The target was phosphoribosyl-ATP pyrophosphatase from Pseudomonadota, an enzyme of histidine biosynthesis.

Target sequence: MSKNQLTLEELFALIQDKIARKEKNSYSYELAKEGVEKISRKIGEEALEVIIATFINDKKSSKKTRSDLIGEVCDLFYHSLVLLASQKIELSEIFLEFEKRNKKKK

Starting sequence of the 75-residue minibinder: QNAIKPSAIAEAKSIVKDYGKAFDNLMERLAVKAILEQGSRPEVFKVMNDDDRKEHAQIYKDHEAKVIAALKAGQ

Folding the sequences together gives this model.
């Protein structure tokens, strides 16, 4: 396995652990504690930030605009994982749905 | 090839903040509805009827359209 790359599965496990342990000063725990209303707000906001970063990078790409776009996509993924953890949904359930959809394609 | 105007980017980011305010306003209205109907504040998404769900989706769609319009105008 590559030692230099954090996977989404590993990130999700870290988020679950912080929430379960009620880790003090953890953004993941504090956001999950605030509840689904706040998590949902963040998902909508990050989706809009991804749109903005996409337009900027598509119009005139640079190292900075690429990095900013990657950062916004990471933020969207992160908040989606906090949502799943807060709802007690396992990441394997998401991958099973992807597999189901892939089987329906020819 | 010119970058998007900074004023258009600033407007787009202001619209994101407006989305957050509109979202919070809807959640507060649903919280009041839940208290009146159920005597407590349960998860507000559980008290949403079809019209509430449409309003929730429309808030996002309206702000998305404004963000895209601001960015296109600044190209």
């Amino acid at each position: 396995m590559s030692k230099n790359q954090l996977t989404l599965e590993e990130l999700f496990a870290l988020i679950q652990d912080k929430i379960a342990r009620k880790e003090k000063n953890s953004y993941s725990y504090e956001l999950a504690k605030e509840g689904v209303e706040k998590i949902s707000r963040k998902i909508g906001e990050e989706a809009l930030e991804v749109i903005i970063a996409t337009f900027i990078n598509d119009k005139k790409s640079s190292k900075k605009t690429r990095s900013d776009l990657i950062g916004e996509v990471c933020d969207l993924f992160y908040h989606s994982l906090v949502l799943l953890a807060s709802q007690k949904i396992e990441l394997s359930e998401i991958f099973l749905e992807f597999e189901k959809r892939n089987k329906k394609k020819k | 090839q010119n970058a998007i105007k900074p004023s258009a980017i600033a407007e787009a980011k202001s619209i994101v903040k407006d989305y957050g305010k509109a979202f919070d306003n809807l959640m507060e209205r649903l919280a009041v509805k839940a208290i009146l109907e159920q005597g407590s504040r349960p998860e507000v998404f559980k008290v949403m009827n079809d019209d509430d769900r449409k309003e929730h989706a429309q808030i996002y769609k309206d702000h998305e359209a404004k963000v895209i319009a601001a960015l296109k105008a600044g190209q």

The site ran along a helical stretch of the target from V36 to K59 and ended at the loop residue K60. Charged E37, R41, E45 and E49 led into a hydrophobic strip of L48, I51, I52, F55 and I56. The binder met this surface with two helices and several loop residues.

All structures and outcomes here were computed rather than measured, so read every effect on binding as a prediction. Each round made one mutation in the best design so far and was judged against that design.

## Round 1: V67Y

With V67Y, predicted affinity was far lower. In the binder's second helix, V67 had rested against target I52, and the tyrosine variant could not be placed reliably on the target. A large ring probably did not fit the space that valine occupied. The mutation was dropped.

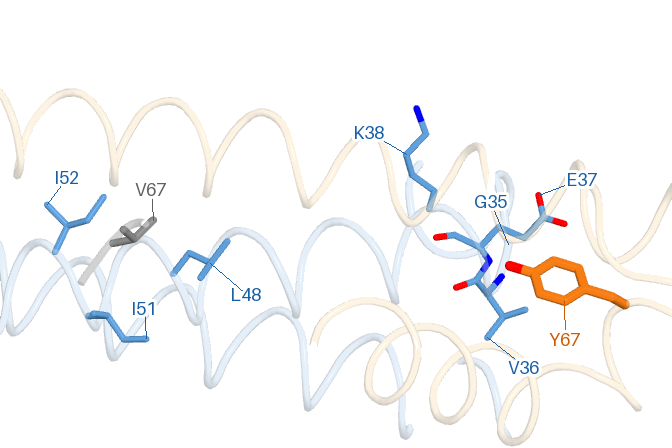
V67Y laid onto the earlier pose, with the old side chain gray, the new one orange, and target residues including L48, I51 and I52 blue. In every panel, a dashed line is a polar contact in that particular model; a bond that most other predictions lack is treated as absent in the text.

## Round 2: E64D

E64D underperformed badly in silico. Binder E64, in the second helix, had packed against target I51, but with aspartate the binding pose became uncertain. Aspartate keeps the charge and is one methylene shorter, which suggests that reach mattered here. Glutamate stayed.

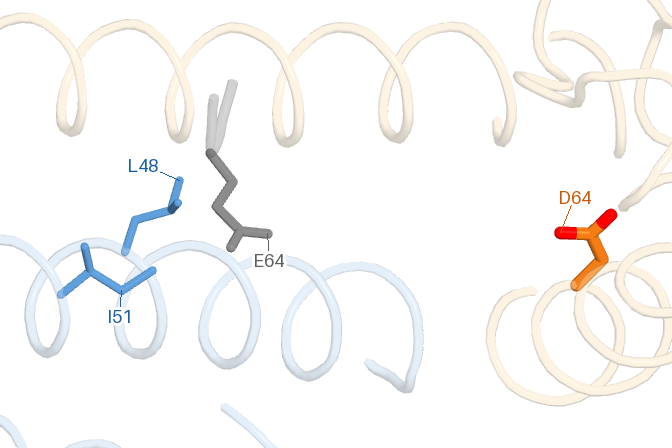
E64D overlaid on the earlier pose, beside target L48 and I51.

## Round 3: V44T

V44T left predicted affinity about the same. Valine in this binder loop had touched target E37. Threonine, similar in shape but bearing a hydroxyl, kept that contact and added a hydrogen bond to E37, which binder F45 now touched too. The new bond may have done little more than replace bonds to water. It was not carried forward.

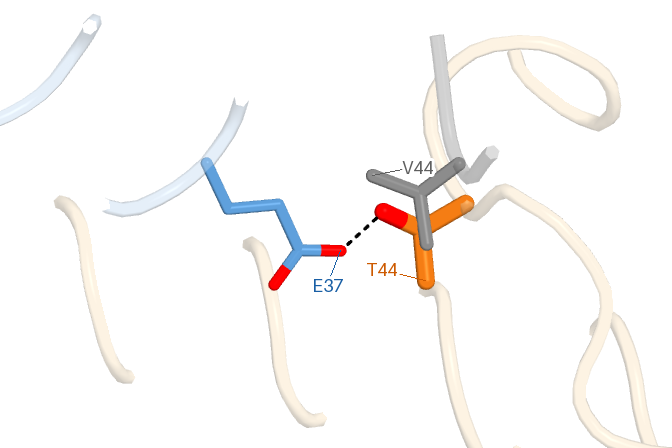
V44T next to target E37.

## Round 4: Q1N

Q1N performed on a par with the starting design in silico. The binder's first residue had only grazed target K59 and K60, whereas asparagine settled against K60. Elsewhere, binder F45 gained contact with target E37, and binder Y60 with target G44. These additions brought no evident benefit, and Q1 remained.

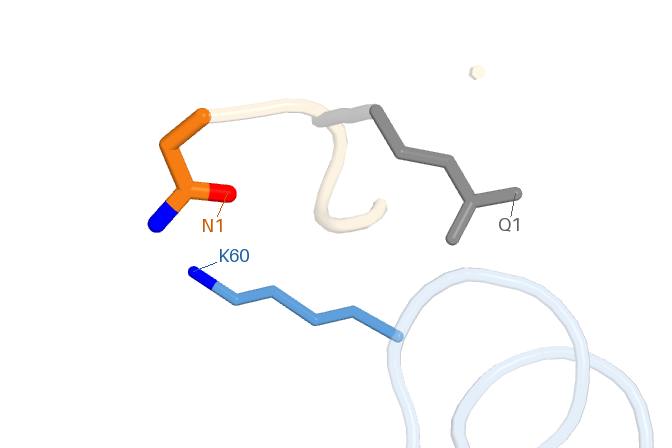
Q1N near target K60, with the old binder laid onto the new pose.

## Round 5: Y19V

Predicted affinity was lower after Y19V. From the binder's first helix, Y19 had covered target G44, E45 and L48, and the valine variant gave no dependable model of the complex. Glycine leaves a shallow hollow on a helix that an aromatic ring can fill, and valine was probably too short to do so. Y19 was kept.

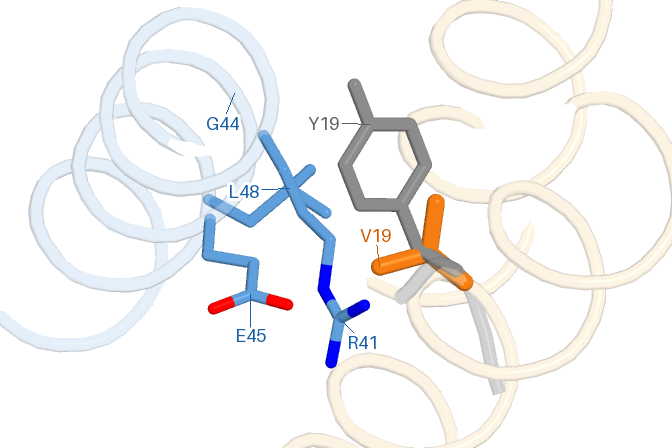
Y19V facing target R41, G44, E45 and L48.

## Round 6: A3E

A3E outperformed the starting design in silico. In the binder's N-terminal loop, alanine had simply touched target K60. Glutamate preserved that contact and added a salt bridge to the lysine, a plausible source of the gain. Binder V16 also picked up target E49 and binder Y60 reached target G44, while binder Q75 lost target K59. This variant became the best design so far.

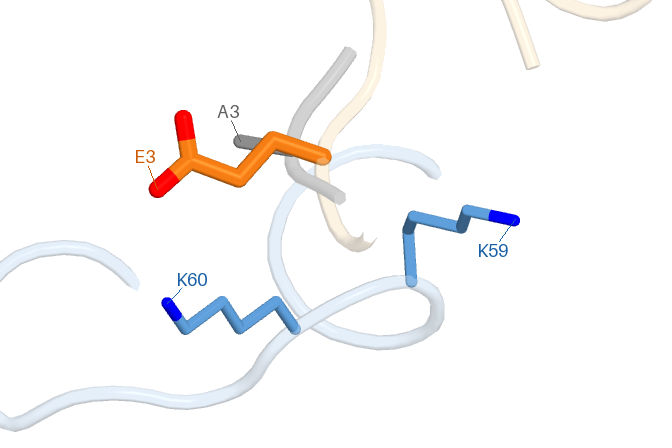
A3E alongside target K59 and K60.

## Round 7: A12R

A12R sent predicted affinity much lower. The methyl group of binder A12, in the first helix, had sat against target I52, and no convincing pose emerged with arginine. A long, charged side chain was likely hard to accommodate so close to a hydrophobic surface. Alanine was retained.

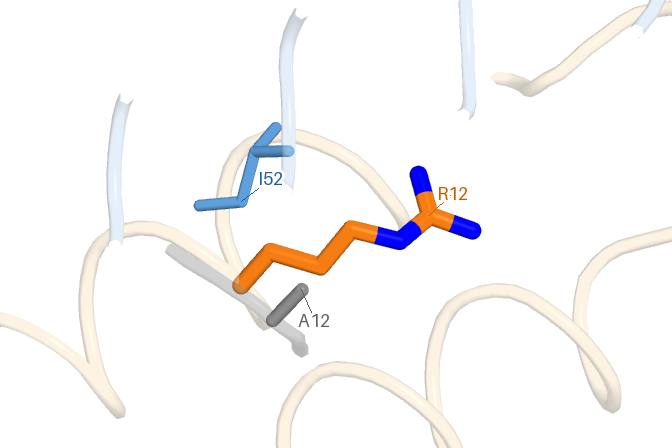
A12R opposite target I52.

## Round 8: D24V

The D24V variant underperformed by a wide margin in silico and was discarded. Binder D24, in the first helix, had both packed against target R41 and formed a salt bridge with it. With valine, the binder's placement was unreliable. Valine cannot pair with arginine's positive charge, so losing that attraction was a likely cause.

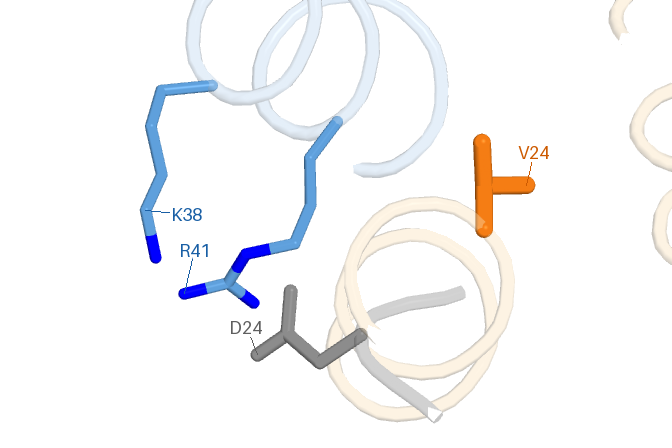
D24V superimposed on the earlier pose, near target K38 and R41.

## Round 9: V16K

For V16K, predicted affinity was far lower. Binder V16 had nestled among target E45, L48 and E49 from the first helix, and the lysine variant had no trustworthy pose. The nearby glutamates might seem to invite a positive charge, but the position probably depended on compact nonpolar packing against L48 and the glutamates' carbon stems. V16 stayed.

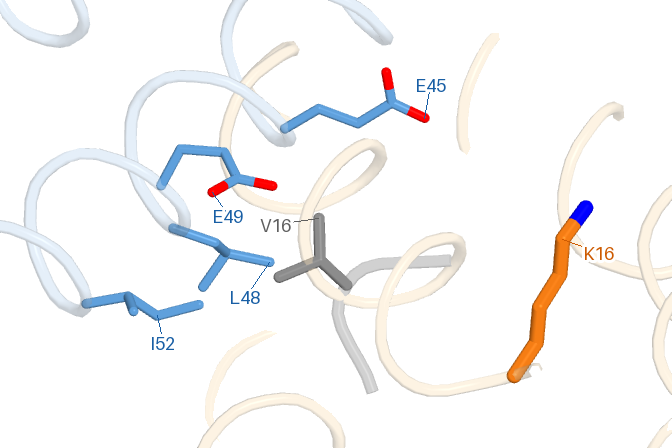
V16K laid onto the earlier pose, among target E45, L48, E49 and I52.

## Round 10: L71F

L71F strongly underperformed in silico. Like leucine, phenylalanine at this position in the second helix contacted target I52 and F55. However, binder I4 lost its contacts with target F55 and I56, and binder E64 lost one with target L48. The ring seems to have held its own partners at the cost of the surrounding packing. Leucine was kept.

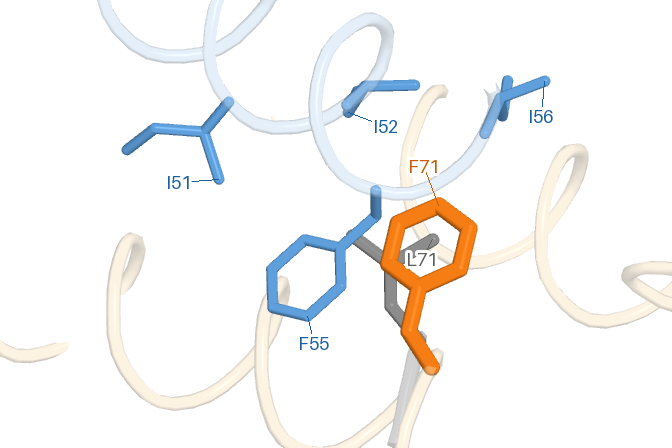
L71F beside target I51, I52, F55 and I56.

## Round 11: E3L

E3L gave a lower predicted affinity. The binder's glutamate had leaned on target K60 and paired with its charge, whereas leucine lay against K59. Binder Q75 regained target K59, and binder E64 lost target L48. Since both alanine and leucine did less well than glutamate, negative charge appeared useful in this loop. E3 remained in place.

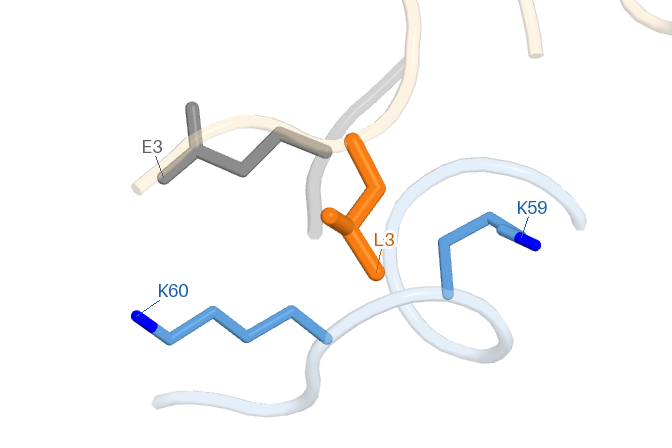
E3L with target K59 and K60.

## Round 12: D24Y

Predicted affinity was much lower with D24Y, which was set aside. The mutation removed the binder's charged partner for target R41, and the complex could no longer be modelled with confidence. Aromatic rings can stack on arginine, but neither tyrosine nor valine stood in for aspartate here, again pointing to the salt bridge.

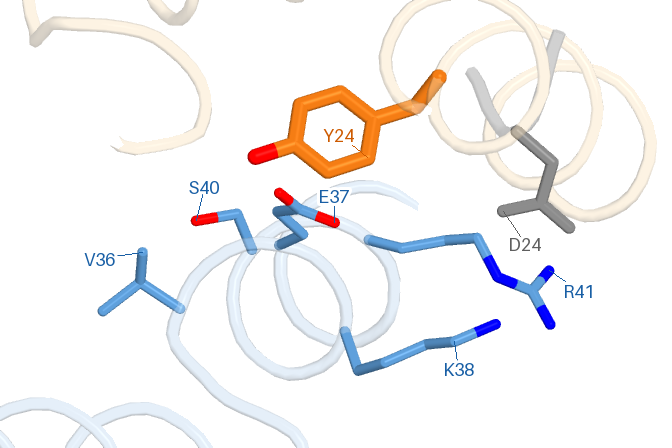
D24Y overlaid on the earlier pose, near target E37, S40 and R41.

## Round 13: A12V

A12V underperformed severely in silico. Binder A12 had fitted against target I52, yet even this modest, nonpolar enlargement left the pose in doubt. Charge alone therefore could not explain both this result and that of A12R. Lack of room was the simpler inference, and alanine stayed.

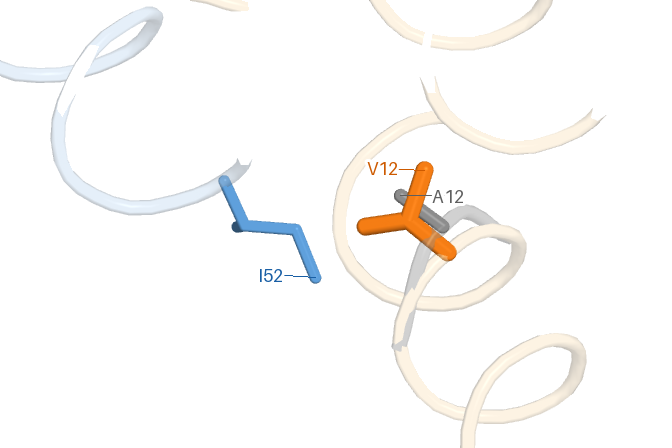
A12V next to target I52.

## Round 14: V16N

After V16N, predicted affinity was sharply lower. Where binder V16 had met target E45, L48 and E49, asparagine yielded no reliable arrangement. It is much nearer to valine in size than lysine is, so the two results together suggested a need for nonpolar character. The mutation was not kept.

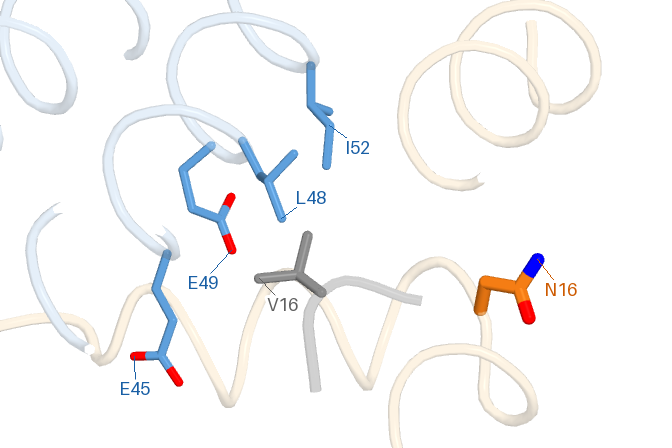
V16N placed on the earlier pose, with target E45, L48, E49 and I52.

## Round 15: Y60T

Y60T greatly underperformed the best design so far in silico. From the binder's second helix, Y60 had spanned target G44, A47 and L48, while threonine made no consistent contact with the target. Binder V16 also lost target E49, and binder E64 lost target L48. Threonine retains a hydroxyl but apparently lacked the reach to bridge the gap, so tyrosine remained.

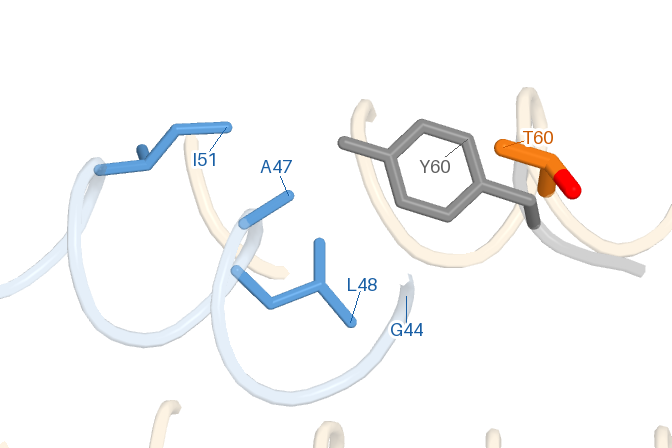
Y60T facing target G44, A47, L48 and I51.

## Round 16: L71Y

L71Y made predicted affinity far lower and was rejected. Binder L71 had been seated on target I52 and F55, and with tyrosine no pose could be trusted. Phenylalanine had also fared poorly, so the likely problem was the bulky, flat ring they share rather than the hydroxyl alone.

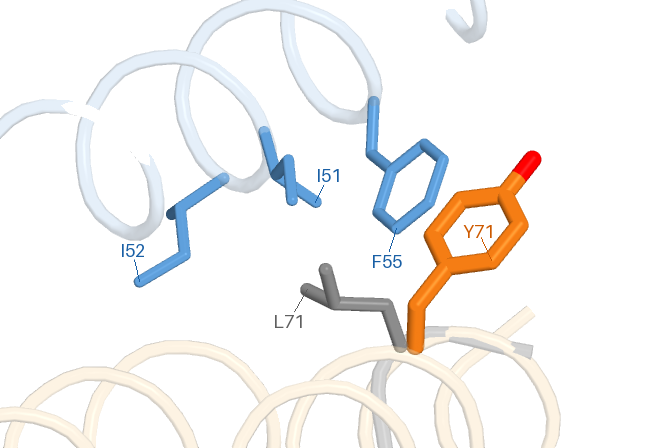
L71Y near target I51, I52 and F55.

## Round 17: F23Y

With F23Y, predicted affinity was far higher. In the binder's first helix, F23 had lain against target E37, S40 and R41. Tyrosine preserved those contacts and added a hydrogen bond to the backbone of E37. The already packed ring probably held its new hydroxyl in position, giving a polar anchor at little cost in flexibility. F23Y joined A3E in the best design so far.

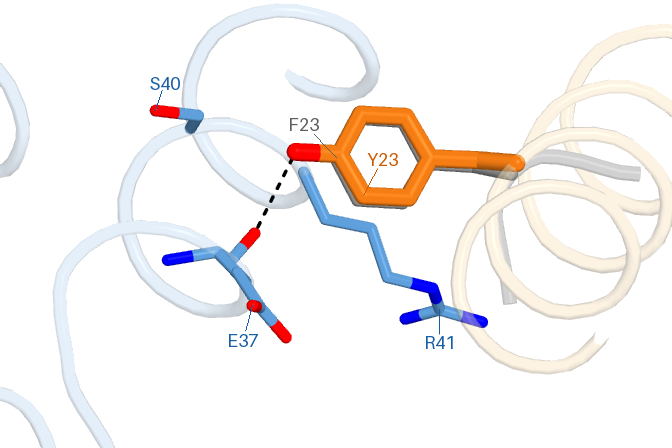
F23Y against target E37, S40 and R41.

## Round 18: E64K

E64K underperformed in silico and was not adopted. Binder E64 had by now been touching both target L48 and I51, and lysine kept only I51. Its long stem may have supplied some of the packing, though the reversed charge could also have hurt. Together with E64D, this suggested that neither negative charge nor length was sufficient alone.

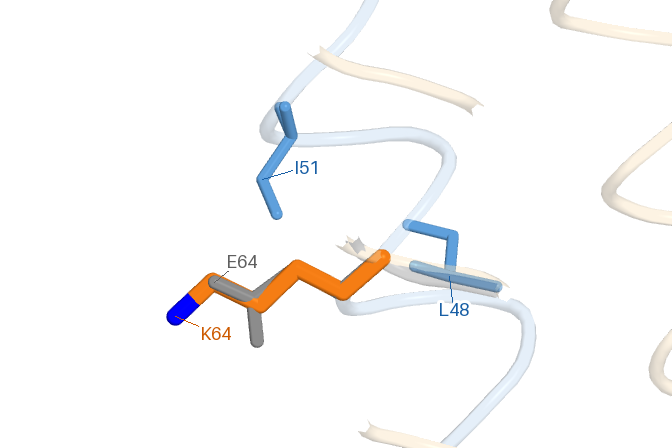
E64K beside target L48 and I51.

## The resulting design

The best design overall carried A3E and F23Y, and its predicted affinity was far higher than that of the start. Its interface was modelled with confidence. In that model, binder E3 still touched target K60 but the salt bridge was absent, so that pairing should be regarded as tentative.

Final sequence: QNEIKPSAIAEAKSIVKDYGKAYDNLMERLAVKAILEQGSRPEVFKVMNDDDRKEHAQIYKDHEAKVIAALKAGQ

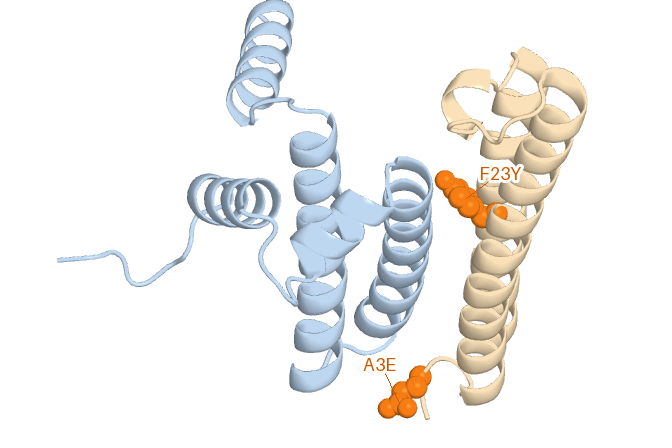
The whole final complex, with the target pale blue, the binder pale orange, and the changed side chains E3 and Y23 as orange spheres.

## What this target wants from a binder

Around target E37 and R41, the predictions favored precise polar partners: a tyrosine at binder position 23 that both packs and bonds to the backbone, and an aspartate at 24 for the arginine. At the opposite end, they preferred glutamate at binder position 3, beside target K60. Extra contacts did not always help, as V44T and Q1N showed.

In the middle, the predictions favored large aromatic residues at binder positions 19 and 60, over target G44 and L48. Along the hydrophobic strip they preferred closely fitting aliphatic side chains, namely binder A12, V16, V67 and L71, with glutamate at 64 contributing packing as well. Binder I4, I9 and I68 also lined this strip, K13 paired with target E49, and binder M27 and F45 met the E37 end, but these positions were never varied.

The changes to avoid, on these predictions, were added bulk at binder positions 12, 67 and 71, all facing target I52, polar residues at 16, short side chains at 19 and 60, loss of the negative charge at 3 or 24, and shortening or charge reversal at 64.